Student: How does a nanobody grip a surface where oily and aromatic side chains lie among positive charges? That is the problem at this site on large ribosomal subunit protein uL16.

The target: MLMPKRVKYRKTQRGRMKGNSGRGTDVSFGSFGLKAIEPAWITSRQIEAARVAMTRFMKRDGKIWIRIFPDKPVTKKPAETRMGSGKGSPEFWVAVVKPGRIMFEADGVPKEVATEAFRLAAKKLPIKTRFIVRPDYED

The starting nanobody, numbered sequentially rather than by an antibody scheme: EVKLVESGGGLVQPGGSLRLSCAASGSTFIPNAMGWYRQTPGKQRDLVADIASRGRTGYGDSVKGRFTISRDNTKNTVYLQMNSLKPEDTAVYYCYGQDDDANWYWGQGTQVTVSS

The two are predicted to dock like this:
């Protein structure tokens, strides 16, 4: 059985994901944020799974923002089929995330609720994350 | 279903100004966020500006100081005032919105061309 660690996606993480994010590193829309602490390509399916986890837990009591957009198309084309053809259709979409990027924000709920919602969302993501509170937040 | 309709694109000389509008219709809810991305041929979409329903804003680095985003929640409309336009601002400008559950909505895009 083919193992995931030998697939093409593993080798594509290197150069594009080094360094810290230069943009979107502070909570701006809400009171709370979920920050990436590792680089990754985060798929649209993973973003959707994280969104659903948060909305189900919060039961629409608060507001949620997605601060990343999966704008990078990724193709899966077997190497043996590239004879005379160099292109394939996009198979899925990813957001390129660097360490320090705020991926999700929340507001309109208690801090404890946002903490748990983000914990559930983080389970759907391929990287370690950190819960962040806006510096001007007052308990 | 939410529908976003852009207007205000066109051809303008370098140094000129344009104002884009985007109205959200098809629902009575106020989008949690609205804003603009732009895309040039062969490149990925880049954030231009966005604004939360409570008025907090975000801008892309290349447009800070030249572009201003605002919104009218009574009309569910967002505006992008683009001043001091440069040829590099030539792109298709896409309106986007997010509802309270962070579902994304996109407009069809409006072309902005900056050339002499």
């Amino acid at each position: 059985m083919l193992m995931p660690k030998r697939v093409k996606y593993r080798k594509t993480q290197r150069g594009r994901m080094k360094g810290n994010s230069g943009r979107g590193t502070d909570v701006s829309f809400g009171s709370f944020g979920l920050k990436a602490i590792e680089p990754a390509w985060i798929t649209s399916r993973q973003i959707e799974a994280a969104r659903v986890a948060m909305t189900r837990f919060m039961k629409r009591d608060g507001k949620i923002w997605i601060r990343i957009f999966p704008d990078k198309p990724v193709t899966k084309k077997p190497a043996e089929t590239r004879m005379g053809s160099g292109k394939g259709s996009p198979e899925f979409w990813v957001a390129v995330v660097k360490p320090g990027r705020i991926m999700f924000e929340a507001d309109g709920v208690p801090k404890e609720v946002a903490t748990e919602a983000f914990r559930l969302a983080a389970k759907k993501l391929p990287i370690k994350t950190r819960f962040i509170v806006r510096p001007d937040y007052e308990d | 279903e939410v529908k976003l309709v852009e207007s205000g694109g066109g051809l303008v000389q370098p140094g000129g100004s344009l104002r884009l509008s985007c109205a959200a219709s098809g629902s009575t809810f106020i989008p949690n966020a609205m804003g603009w991305y732009r895309q040039t041929p062969g490149k990925q979409r880049d954030l231009v500006a966005d604004i939360a329903s409570r008025g907090r804003t975000g801008y892309g680095d290349s447009v800070k100081g030249r572009f201003t985003i605002s919104r009218d929640n009574t009309k569910n409309t967002v505006y992008l005032q683009m001043n001091s336009l440069k040829p590099e601002d030539t792109a298709v400008y896409y309106c986007y919105g997010q509802d309270d559950d962070a579902n994304w909505y996109w407009g069809q895009g409006t072309q902005v061309t900056v050339s002499s």

Tutor: Every structure and binding effect here is computed, not measured. At the start, the binder's CDR2 lies against target F29, its CDR1 against target W65, and its CDR3 along target I66 and F69. Binder D50, D100 and D101 pair with target R67, K63 and R60, respectively.

Student: With binder swaps A to V at position 52, R to Y at 54 and Y to W at 96, is predicted binding stronger or weaker?

Tutor: Weaker. V52 still touches target F29, and Y54 trades a salt bridge with target D107 for a hydrogen bond to F29's backbone. W96 makes no lasting contact. The pose shifts, and binder N32 loses backbone bonds with target I64 and W65, a plausible cost.

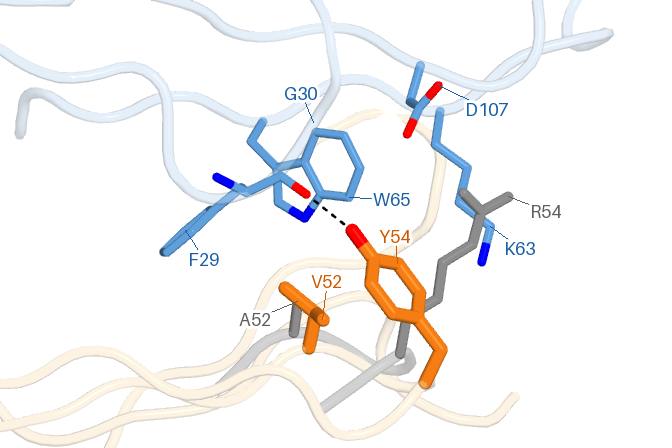
R to Y at 54 and A to V at 52 near target F29, W65 and D107, with old side chains gray, new ones orange and target residues blue. Only one of the repeated predictions is pictured each time, with dashes for its possible hydrogen bonds; the discussion ignores those that don't recur across predictions.

Student: If the binder carries I to Y at position 51 and G to S at 58, does it bind more strongly?

Tutor: No, it is predicted to weaken greatly, with no reliable pose. Both original CDR2 residues only graze target F29, so lost contacts explain little.

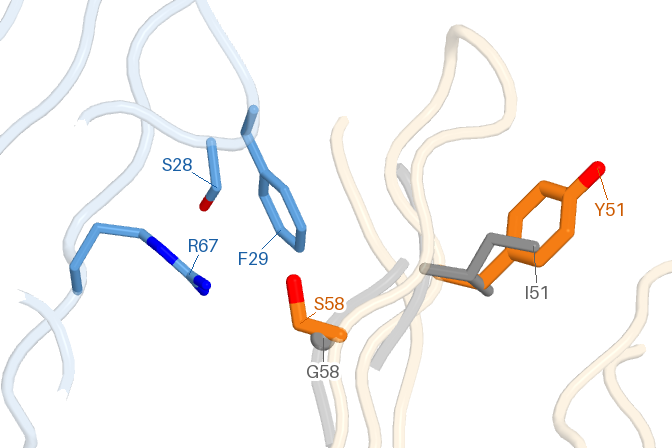
G to S at 58 and I to Y at 51, overlaid on the earlier pose near target S28, F29 and R67.

Student: Does binding rise after N to S at position 32, D to T at 50 and D to T at 101?

Tutor: No, it falls sharply in the prediction, and the pose is uncertain. The swaps remove the acids paired with target R67 and R60 and shorten a hydrogen-bonding partner of target W65. Any could matter.

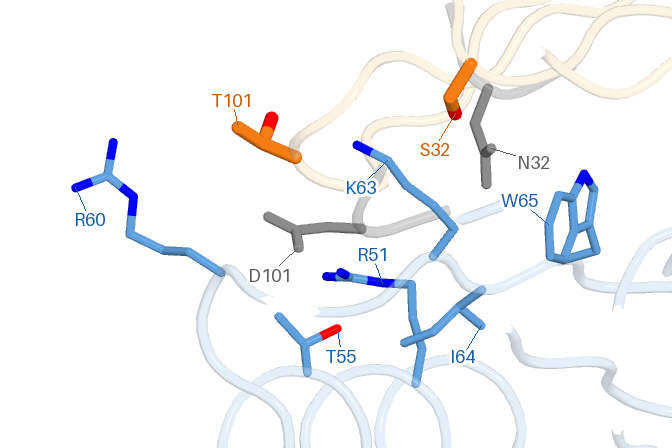
N to S at 32 and D to T at 101 near target R51, R60 and W65.

Student: After D to L at position 101 and W to Y at 104, does it bind more or less avidly?

Tutor: Less avidly, the prediction suggests, without a trustworthy pose. Leucine cannot form a salt bridge with target R60, and tyrosine offers less surface to target I66 and F69.

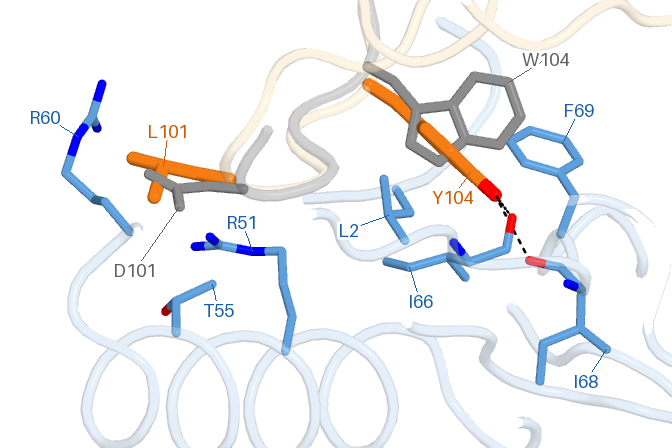
W to Y at 104 and D to L at 101 near target R60, I66 and F69.

Student: Stronger or weaker with N to S at position 32, R to Y at 54 and D to N at 100?

Tutor: Weaker, as modelled. Y54 bonds to target F29's backbone and touches W65, but S32 loses asparagine's hydrogen bonds, and N100 turns a salt bridge with target K63 into a hydrogen bond. The losses may outweigh the gains.

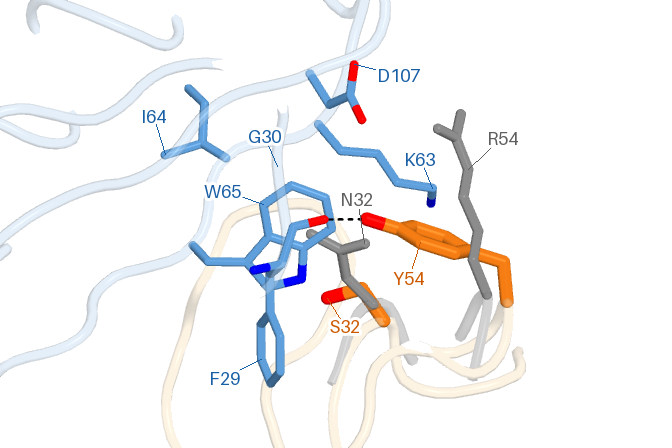
R to Y at 54 and N to S at 32 near target F29, K63 and W65.

Student: Would A to P at position 52, T to V at 57 and G to R at 58 strengthen binding?

Tutor: No, it is expected to weaken greatly, and no dependable pose emerges. Proline might distort CDR2 beside target F29, or arginine might repel target R67.

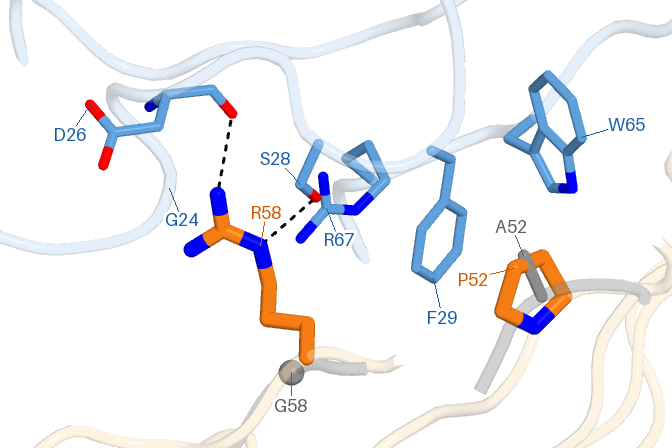
G to R at 58 and A to P at 52 near target F29 and R67.

Student: Does binding rise with R to Y at position 54, Y to K at 96 and N to D at 103?

Tutor: No, computed binding falls steeply, leaving the pose unresolved. K96 puts positive charge where tyrosine brushes target R67, perhaps unfavorably. D103 replaces a hydrogen-bonding partner of target R51, though an acid might seem suitable there.

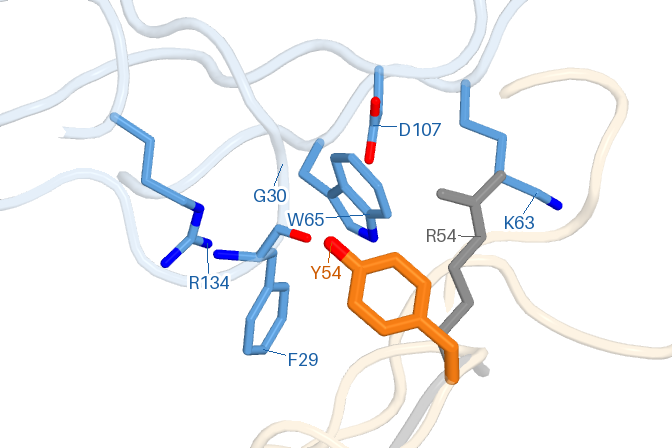
R to Y at 54, overlaid on the earlier pose near target F29, W65 and D107.

Student: More or less avid after S to G at position 53, Q to E at 98 and D to H at 100?

Tutor: Much less, by prediction, with no settled pose. Binder Q98 bonds to target I66's backbone, and glutamate lacks its amide donor. The acid paired with target K63 also goes.

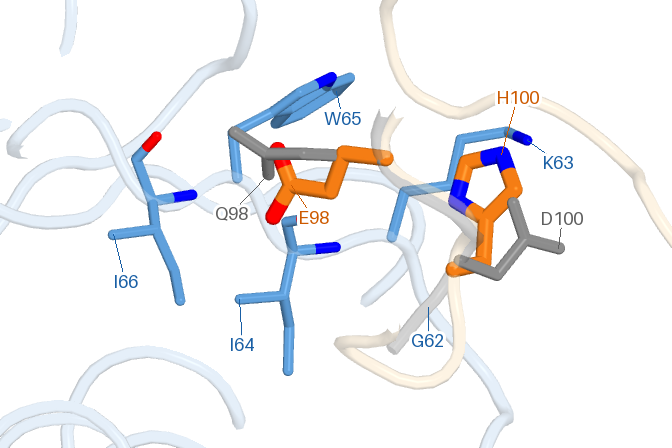
Q to E at 98 and D to H at 100, overlaid on the earlier pose near target K63 and I66.

Student: Stronger or weaker with A to T at position 52 and T to Y at 57?

Tutor: Predicted stronger, so this becomes the current lead. T52 reaches target W65 as well as F29, while Y57 finds no steady partner and binder A33 loosens from F29. Filling space between the two rings may help, though neither swap is tested alone.

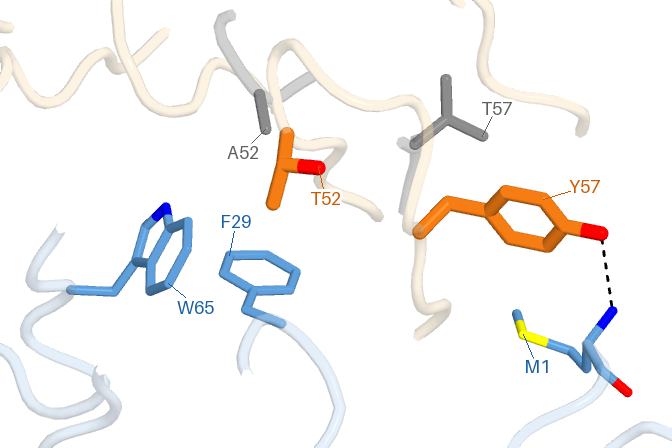
A to T at 52 and T to Y at 57 with target F29 and W65.

Student: If that lead carries P to F at position 31, R to Y at 54 and N to Q at 103, does binding strengthen?

Tutor: Yes, greatly in the prediction, and all three carry forward. Y54 rests on target K63 and W65 and hydrogen-bonds to D107 and F29's backbone. The longer Q103 bonds to and lies against target R51, which N103 only grazes in that lead. F31 has no stable contact, and binder N32 loses its bond to target I64. Y54 also appears in three losing trials, so its value may depend on its companions.

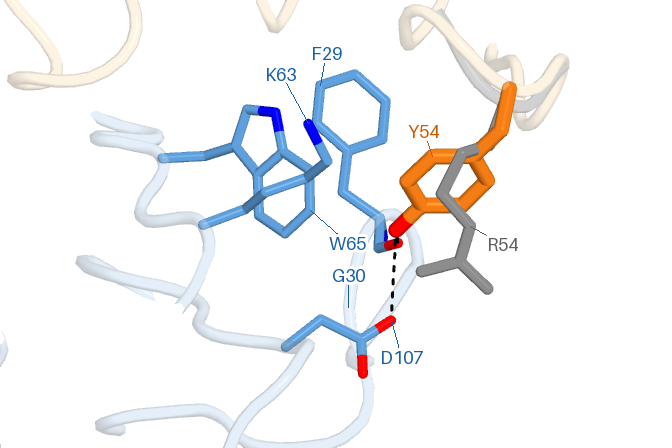
R to Y at 54 among target F29, K63, W65 and D107.

Student: Does binding rise after A to R at position 33, Y to E at 54 and A to K at 102?

Tutor: No, it is predicted to fall heavily. The pose changes, and none of the new residues holds the target. Y54's contacts vanish, and lysine probably fits poorly where alanine nestles against target R51, I64 and I66.

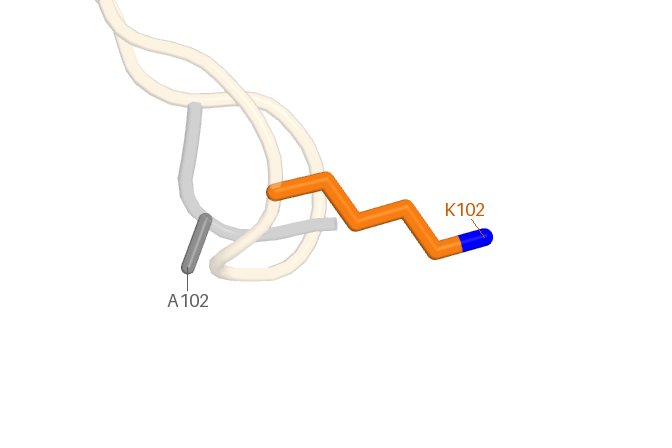
A to K at 102, with the old binder laid onto the new pose and no target residue near enough to draw.

Student: More or less avid with A to F at position 33, I to F at 51 and S to R at 53?

Tutor: Far less, as computed, with no credible pose. The originals only skim target F29, W65 and K63, so larger side chains may crowd that face.

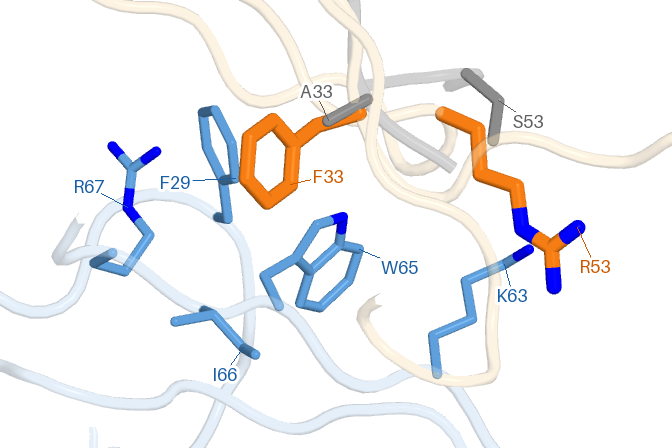
A to F at 33 and S to R at 53, overlaid on the earlier pose near target F29, K63 and W65.

Student: Stronger or weaker with D to W at position 100 and D to K at 101?

Tutor: Neither; predicted binding is comparable, and the current lead stays. Both acids pair with target R60 in that lead, yet appear dispensable. W100 lies against R60, perhaps compensating, and K101 keeps the backbone bond to target R51.

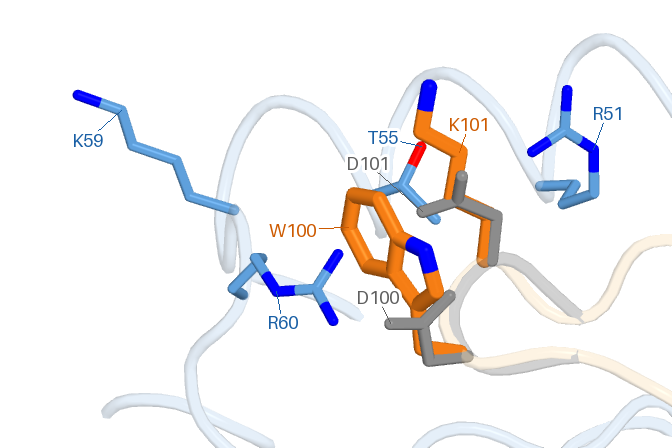
D to K at 101 and D to W at 100 near target R51 and R60.

Student: Would T to F at position 52 and Q to W at 98 strengthen binding?

Tutor: No, modelled binding weakens greatly and the pose is doubtful. Large rings may not fit where T52 meets target F29 and W65, or where Q98 bonds to target I66.

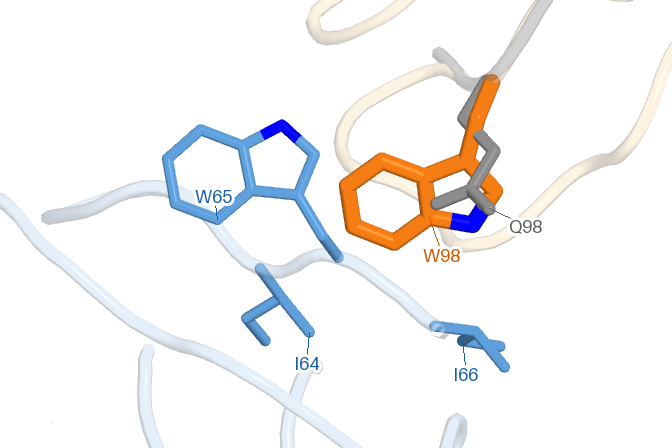
Q to W at 98, overlaid on the earlier pose near target I64, W65 and I66.

Student: Does binding rise with G to Y at position 58, D to Y at 100 and D to E at 101?

Tutor: Yes, it is predicted to rise, giving a new lead. Y58 brushes target S28, F29 and R67. Both salt bridges to target R60 go, while E101 keeps the backbone bond to target R51. The pose shifts and binder A33 regains target F29, but these modest contacts don't fully explain the gain.

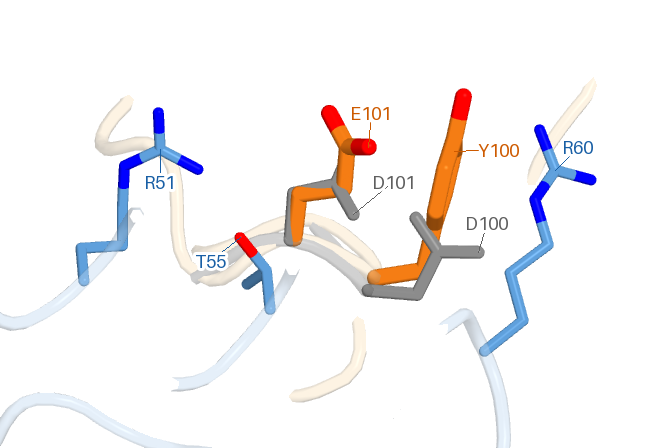
D to E at 101 and D to Y at 100 near target R51, T55 and R60.

Student: Which design is best overall?

Tutor: That one, with a confidently modelled interface and far stronger predicted binding than the start: EVKLVESGGGLVQPGGSLRLSCAASGSTFIFNAMGWYRQTPGKQRDLVADITSYGRYYYGDSVKGRFTISRDNTKNTVYLQMNSLKPEDTAVYYCYGQDYEAQWYWGQGTQVTVSS

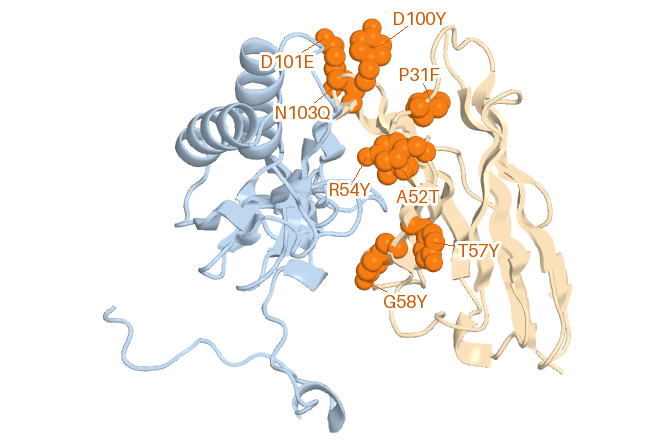
The final complex, target pale blue and binder pale orange, with side chains changed from the start as orange spheres.

Student: So what does this target want?

Tutor: The predictions favor close packing and hydrogen bonds around target F29 and W65, from binder N32, small A33, compact T52 and aromatic Y54. They favor an acid at binder 50 for target R67, amides at 98 and 103 for target I66's backbone and R51, a small residue at 102, and tryptophans at 104 and 106 against target F69. Salt bridges to target R60 look optional. Since swaps come in groups, the cautions are inferences: avoid bulk at binder 33, 51, 52 and 98, shortening N32, and positive charge at 96 or 102.